Our starting design is a nanobody of 122 residues, and so far it sits nowhere in particular: the modelling cannot place it reliably on its target. That target is ClpS, the ATP-dependent Clp protease adaptor protein, from Leptospiraceae.

Here is the target: MTGAGVSQPSILEETEVRPRRNDGPWKVVLWDDDFHTYEYVIEMLMDVCQMPWEKAFQHAVEVDTKKKTIVFSGELEHAEFVHERILNYGPDPRMSSSKGSMTATLEQ

And here is the starting binder: EVQLLESGGGEVQPGGSLRLSCAASGFTFSINMMSWYRQAPGKQREWVSVITSGGRTYYAESVKGRFTISRDNAKNTLYLQMSSLRAEDTAVYYCTSLDPSYSISSDTEYYWGQGTLVTVKP

The predicted pose of the binder on its target:
């Protein structure tokens, strides 16, 4: 898999094989905001990530206190699925200021 | 001042039943998420069950089918009906409360009771 072209983008890849873009682990990072409640985050994570209530609660506390939390780590296809589900989950009906989903990023 | 007062603990034989109560005051009970935790001697506190403000319930795998969480918003009281009790259910049981309507970007007020002891004796 050594690429070609060190002076061009593709050649940079030839030594000490670098991970390809789709090599794991890929992380889905959930970011805090002012427009979603604890109840929303817990319910969303239980539904999207299939996690038990206590784990979802721990993530809600972490995003509150540390600005962000990693809610999934794994293979690219599954991380993309989780990421898309979060971005499409919709607004928090408990808050009139909530106009859409929370912010999530897909990171390596 | 927020207060959570558990009651209903005691000694029971294996296979027996107990009903725990948690009387709540100092906050709007009906909008809060209410939970039970327990701590066995020498062990870390573990989650048992939760009931949301909308009435949905979730249980730790170890208690599913044996424990039922419920709430009475008119009485500001949380319940845990425990049946088919086992020795491993021996613990101090704690009632907890969280107002889930706070944004996740805020400091969260998470309140705990002082606990009630359940002892399952062989």
């Amino acid at each position: 898999m050594t690429g070609a072209g060190v002076s061009q983008p593709s050649i940079l890849e030839e030594t000490e094989v670098r991970p390809r873009r789709n090599d794991g682990p890929w992380k889905v990072v959930l970011w805090d905001d002012d427009f979603h409640t604890y109840e929303y985050v817990i319910e969303m994570l239980m539904d999207v990530c299939q996690m038990p209530w206590e784990k979802a609660f721990q993530h809600a506390v972490e995003v509150d206190t540390k600005k962000k939390t990693i809610v999934f780590s794994g293979e690219l296809e599954h991380a993309e699925f989780v990421h898309e589900r979060i971005l499409n989950y919709g607004p928090d009906p408990r808050m009139s200021s909530s106009k859409g989903s929370m912010t999530a990023t897909l990171e390596q | 001042e927020v207060q959570l007062l558990e009651s209903g603990g005691g000694e029971v034989q294996p296979g027996g039943s107990l009903r725990l109560s948690c009387a709540a005051s100092g906050f709007t009970f009906s909008i809060n998420m209410m939970s039970w935790y327990r701590q066995a001697p020498g062990k870390q506190r573990e989650w048992v069950s939760v009931i949301t403000s909308g009435g949905r319930t979730y249980y730790a795998e170890s208690v599913k089918g044996r424990f039922t969480i419920s709430r009475d918003n008119a009485k500001n009281t949380l319940y845990l009906q425990m049946s088919s009790l086992r020795a491993e259910d021996t613990a101090v049981y704690y009632c907890t409360s969280l107002d889930p309507s706070y944004s996740i970007s805020s400091d969260t007020e998470y309140y705990w009771g002082q606990g009630t002891l359940v002892t399952v004796k062989p």

Every structure and binding outcome we discuss is computed rather than measured. Residues are numbered sequentially along each chain, with no antibody scheme. Each variant is made from the best design so far, which we call the template.

We begin in the binder's CDR3 with p.Ile104Val, where Ile104 has no contacts we can trust. With this substitution, binding is expected to decrease relative to the template. The variant has no settled position either, so we cannot say why losing a methyl group hurts here.

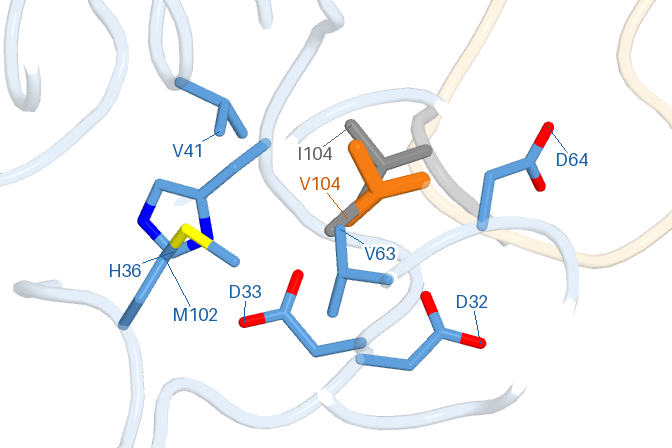
The p.Ile104Val site, with the old side chain gray, the new one orange and target residues blue, including His36, Val41 and Val63. Only one of the repeated predictions is pictured each time, with dashes for its possible hydrogen bonds; the description keeps to bonds found in a majority of the models.

Next, p.Ser53Tyr in CDR2 comes with p.Ile104Tyr, again at positions without known partners. The binder with these two tyrosines is predicted to underperform the template. Its placement stays uncertain, and we cannot separate the effects of the two rings.

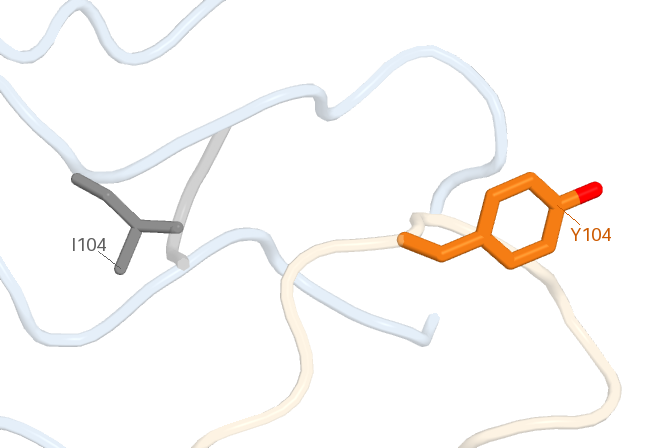
The p.Ile104Tyr site, with the old binder laid onto the new pose and no target residue near enough to draw.

Now take p.Val50Trp and p.Arg56Leu, which add bulk and remove a positive charge at two CDR2 positions with no assigned contacts. As a variant of the template, this is a weaker predicted binder. The extra hydrophobic surface brings no dependable docking, so we have no contacts to interpret.

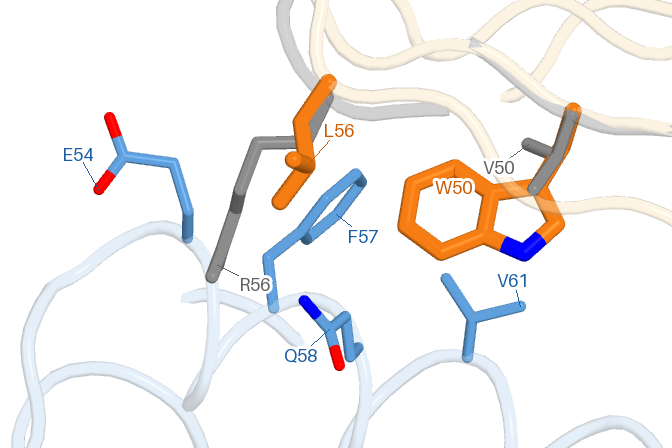
Substitutions p.Val50Trp and p.Arg56Leu with target Glu54, Phe57, Gln58 and Val61, the old binder overlaid on the new pose.

Back in the still unplaced CDR3, we have p.Pro100Ile, p.Ser103Lys and p.Asp107Tyr together. This variant's computed affinity is lower than the template's. The loop loses a rigid proline and becomes more positive, but without a credible complex we cannot tell whether either change matters.

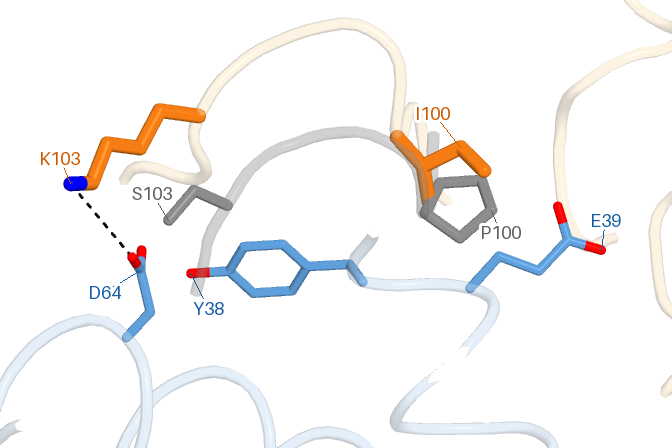
Substitutions p.Ser103Lys and p.Pro100Ile with target Tyr38, Glu39 and Asp64, the old binder overlaid on the new pose.

In CDR1, p.Asn32Tyr exchanges a small amide, whose partners are unknown, for an aromatic ring. In the predictions, it appears detrimental to binding. Again the binder finds no definite seat, and the cause stays open.

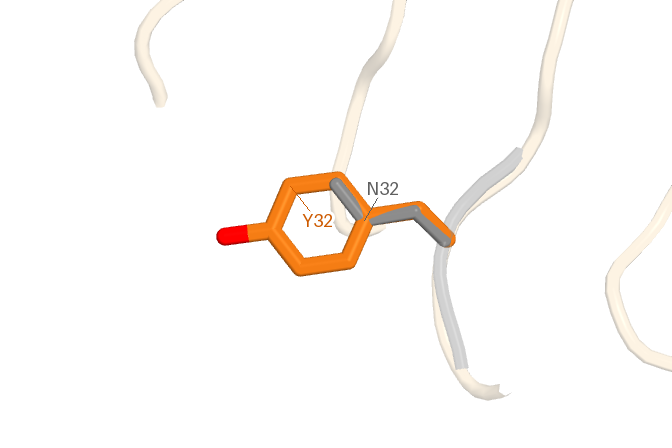
The p.Asn32Tyr site, with the old binder superposed on the new pose and no target residue within drawing range.

We return to the binder's Val50, still without an identified partner, for p.Val50Tyr alone. Benchmarked against the template, this variant ranks lower for predicted binding. No trustworthy interface emerges to explain that, and the starting design remains our template.

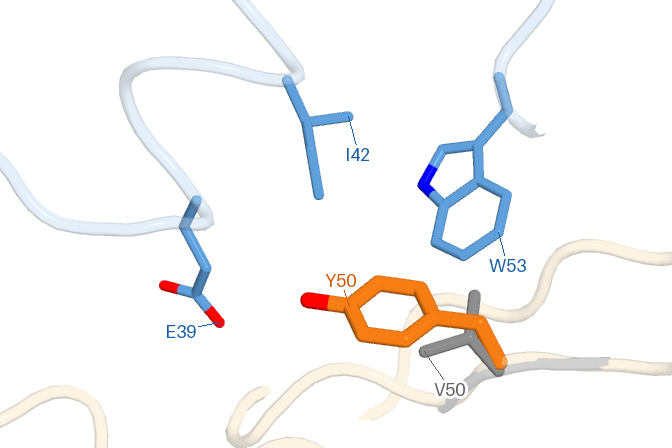
Substitution p.Val50Tyr with target Glu39, Ile42 and Trp53, the old binder superposed on the new pose.

Consider p.Leu98Phe in CDR3, replacing a leucine that we likewise cannot locate on the target. Here binding is expected to increase greatly relative to the template. The binder now takes a defined position, with Phe98 resting against the target's Tyr38 and Phe57, both on helices. Plausibly, in this background, the larger nonpolar side chain helps the loop settle against those two rings. This variant becomes the template.

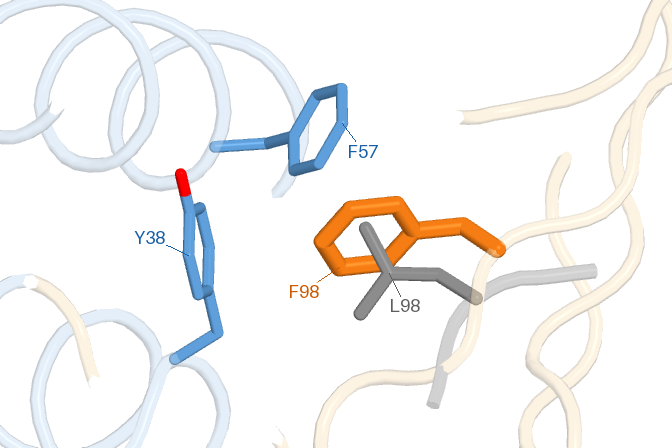
Substitution p.Leu98Phe with target Tyr38 and Phe57.

Further along the loop comes p.Tyr102Leu. The binder's Tyr102 makes a hydrogen bond with target Tyr38, backbone to backbone. The binder with leucine is predicted to outbind the template. That bond persists, as it can whichever side chain is attached, so the contacts do not explain the gain. We carry Leu102 forward.

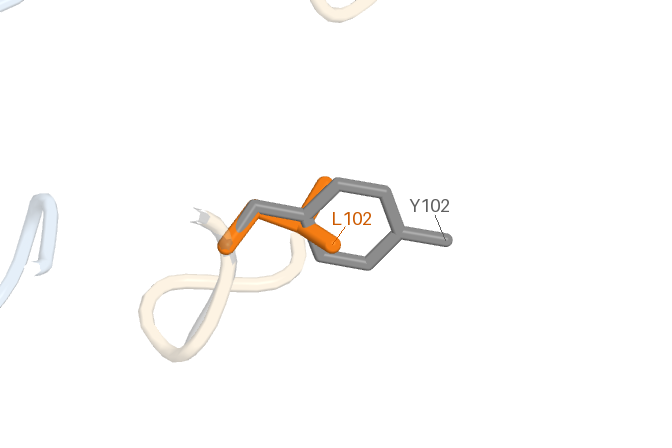
The p.Tyr102Leu site, with no target residue close enough to be shown.

Now p.Tyr58Phe removes a hydroxyl in CDR2, while p.Phe98Tyr adds one in CDR3. In the template, Tyr58 lies against target Met46 and Trp53, and Phe98 against target Tyr38 and Phe57. This variant is modelled as a far weaker binder than the template, and its position becomes uncertain. Burying a hydroxyl at 98 could be costly, or the one at 58 could be useful; the pair does not tell us which.

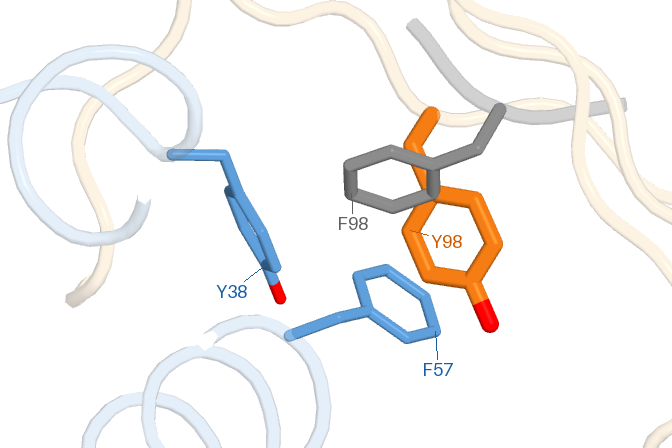
Substitution p.Phe98Tyr with target Tyr38 and Phe57.

What about p.Val50Phe? We can now see the binder's Val50 nestled against target Trp53. The variant's predicted affinity is far lower than the template's, and the defined docking is lost. I would infer that there is room for a compact side chain here but not for a ring. That fits the earlier tyrosine and tryptophan variants, although the tryptophan came with another substitution.

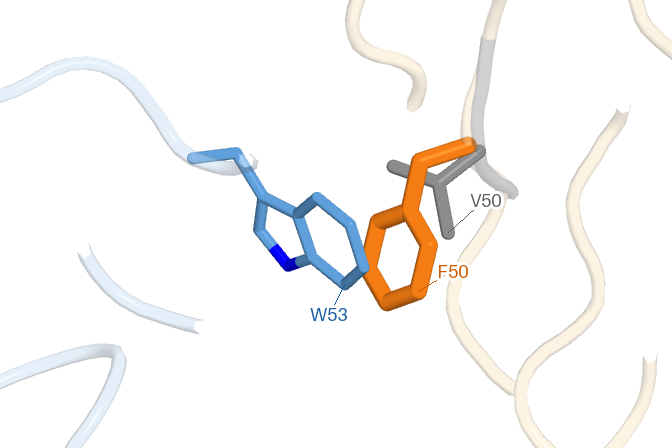
Substitution p.Val50Phe with target Trp53, the variant laid onto the earlier design's pose.

With p.Ser103Glu, an acid replaces a serine that only grazes the target's Asp33, Asp34, His36, Thr37 and Tyr38. The substitution appears strongly detrimental to modelled binding. Glu103 reaches target Met95, but it also brings its negative charge close to Asp34. Repulsion from this acidic target loop is the likely cost, and we keep the serine.

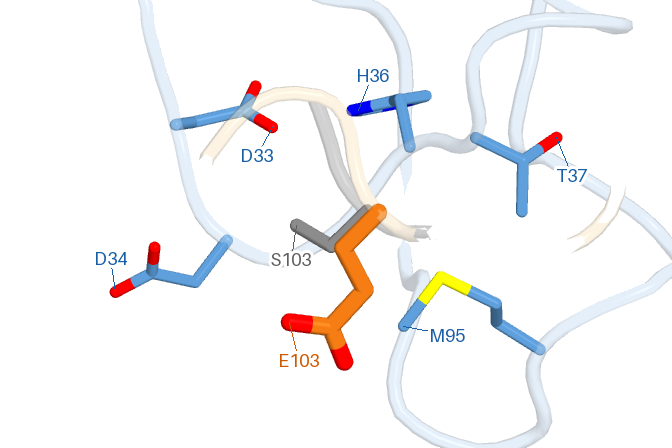
Substitution p.Ser103Glu with target Asp33, Asp34, His36, Thr37 and Met95.

The next variant combines p.Met33Trp in CDR1 with p.Phe98Ser and p.Asp107His. Beforehand, Met33 touches target Ile42 and Trp53, Phe98 meets target Tyr38 and Phe57, and the backbone of Asp107 hydrogen bonds to target Asp64. Set against the template, this variant ranks far lower for computed binding.

Trp33 keeps both partners and adds target Glu39, while His107 keeps its backbone bond and adds a hydrogen bond to the backbone of Asp64. But Ser98 merely brushes Phe57, and the binder's Pro100 no longer leans on Glu39. Losing the nonpolar cover over the target's aromatic pair may outweigh the additions, though no single substitution can be blamed.

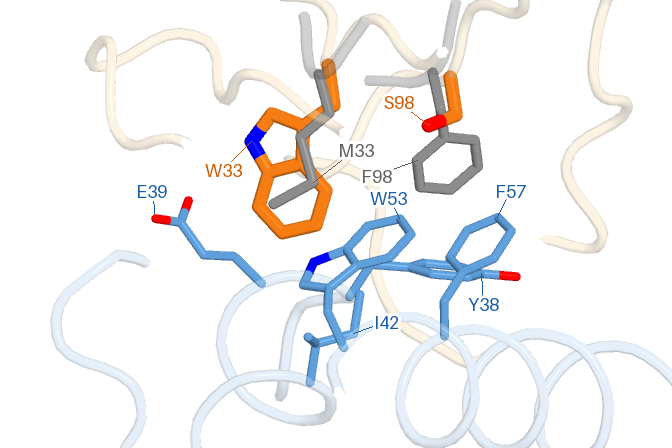
Substitutions p.Met33Trp and p.Phe98Ser with target Tyr38, Glu39, Ile42, Trp53 and Phe57.

From the same template come p.Phe98Leu, p.Asp107Gly and p.Tyr110Gln. Phe98 and Asp107 have the partners we just saw, and the binder's Tyr110 rests on target Phe57. The binder with all three substitutions is expected to outbind the template.

Each new residue keeps its predecessor's contacts. Elsewhere, the binder's Met33 gains target Phe57, and its Ser105 gains target Asp32, which suggests a small reseating that we cannot credit to any one change. Notice that 98 is leucine again, so in this background the position does not need a ring. All three substitutions go forward.

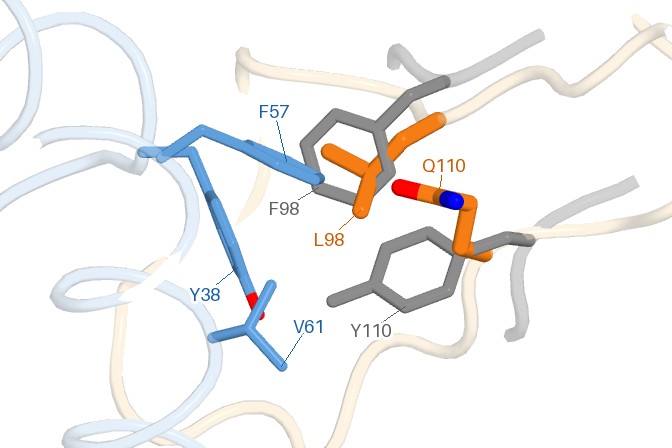
Substitutions p.Phe98Leu and p.Tyr110Gln with target Tyr38, Phe57 and Val61.

That brings us to p.Met33Ile, at a methionine that now spans target Ile42, Trp53 and Phe57. As a variant of the template, this is a much weaker predicted binder. Ile33 holds the two aromatic residues but loses Ile42, and the binder's Ile104 trades target Ala60 for Met102. The shorter, branched side chain probably lacks the reach of methionine, which we retain.

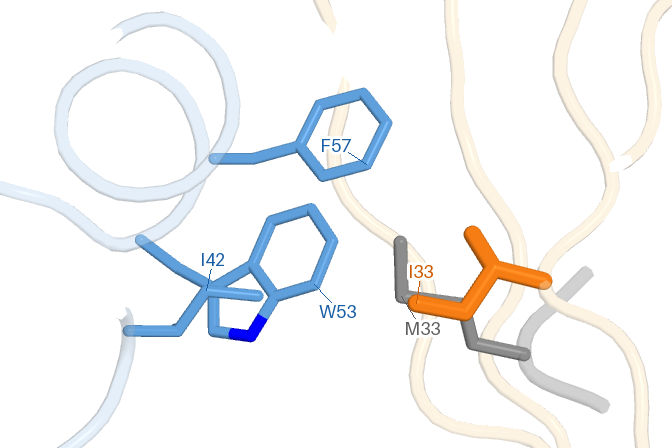
Substitution p.Met33Ile with target Ile42, Trp53 and Phe57.

Now p.Ile104Val is paired with p.Gly107Asn. Ile104 contacts the target's Asp32, Tyr38, Val41, Ala60 and Val63, and its backbone bonds to that of His36; the backbone of Gly107 bonds to target Asp64. This variant's computed affinity is higher than the template's.

Both hydrogen bonds survive. Val104 fits against just Tyr38, Val41 and Val63, and the binder's Ser105 gains a backbone hydrogen bond to Asp64. Perhaps the loop lies more comfortably with a smaller residue at 104, or a less flexible one at 107. Valine alone lowered predicted binding in the starting design, so either the background or Asn107 may make the difference. This becomes the template.

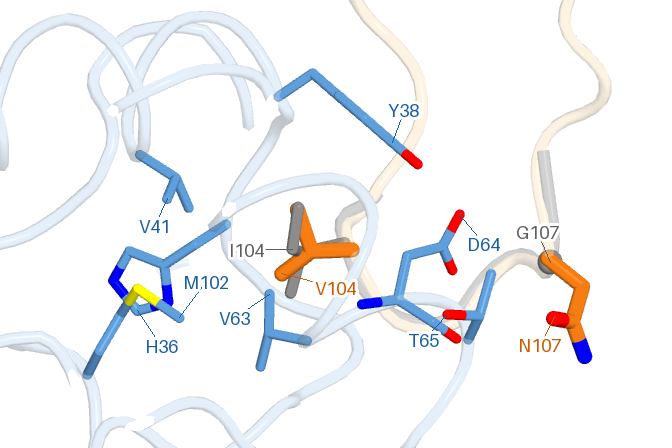
Substitutions p.Ile104Val and p.Gly107Asn with target residues including His36, Tyr38, Val41, Val63 and Asp64.

Then we have p.Ser35Asp, p.Ser103Asp and p.Ser106Gln. In CDR1, Ser35 just skims target Trp53; in CDR3, Ser103 sits against target Asp34, and the backbone of Ser106 bonds to target Asp64. Benchmarked against the template, this variant ranks far lower for predicted binding. It can no longer be placed with any assurance. An acid at 103 may again be repelled by Asp34, although either other substitution could contribute.

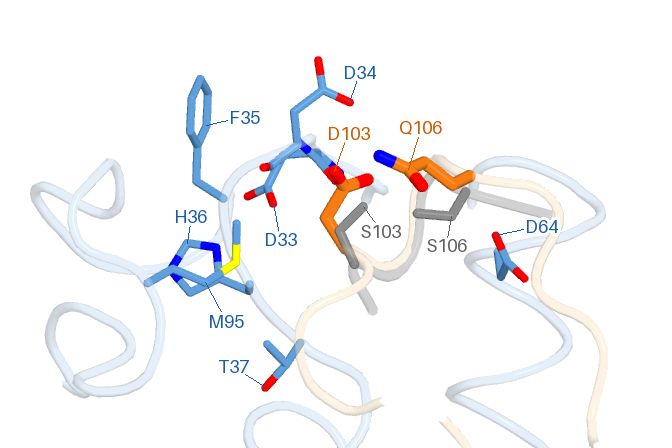
Substitutions p.Ser103Asp and p.Ser106Gln with target residues including Asp33, Asp34, His36 and Asp64.

The best design overall is therefore the template carrying p.Tyr102Leu, p.Ile104Val, p.Asp107Asn and p.Tyr110Gln relative to the start, with 98 back at its original leucine. Its predicted binding is far better than that of the starting design, and its interface is modelled with confidence.

Here is its sequence: EVQLLESGGGEVQPGGSLRLSCAASGFTFSINMMSWYRQAPGKQREWVSVITSGGRTYYAESVKGRFTISRDNAKNTLYLQMSSLRAEDTAVYYCTSLDPSLSVSSNTEQYWGQGTLVTVKP

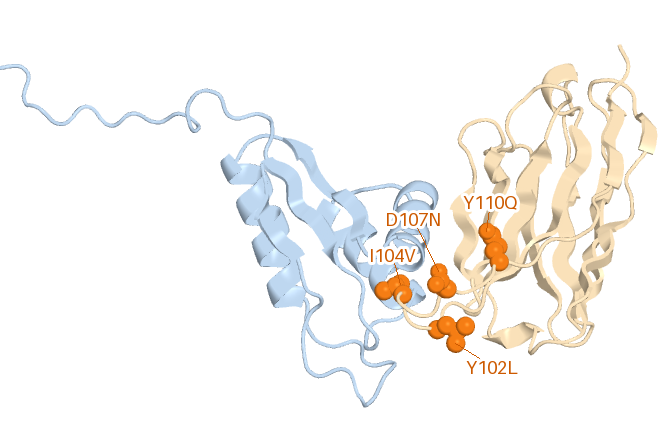
The whole final complex, with the target pale blue, the binder pale orange and the side chains that differ from the start as orange spheres.

So what does this target want? The predictions favor nonpolar cover for its helical aromatic residues. Target Trp53 is met by the binder's Met33, Val50, Tyr58 and framework Trp47, while target Phe57 is met by Met33, Leu98 and Gln110. They favor a long, flexible side chain at 33, a compact one at 50, and leucine or phenylalanine at 98, depending on background, to bridge target Tyr38 and Phe57.

They also favor a CDR3 attached largely through its backbone. Binder positions 100, 102 and 104 pair with the target's backbone at His36, Tyr38 and Glu39, and positions 105 through 108 offer backbone hydrogen bonds to Asp64. Within that loop, leucine is preferred to tyrosine at 102, an aliphatic side chain at 104 meets target Val41 and Val63, and small, neutral serines at 103 and 105 lie beside the acidic target loop, with Ser105 hydrogen bonding to Asp33 and Asp34.

The predictions argue against a ring at binder position 50, isoleucine at 33 and a negative charge at 103. More tentatively, since those substitutions never came alone, they also discourage a polar group at 98.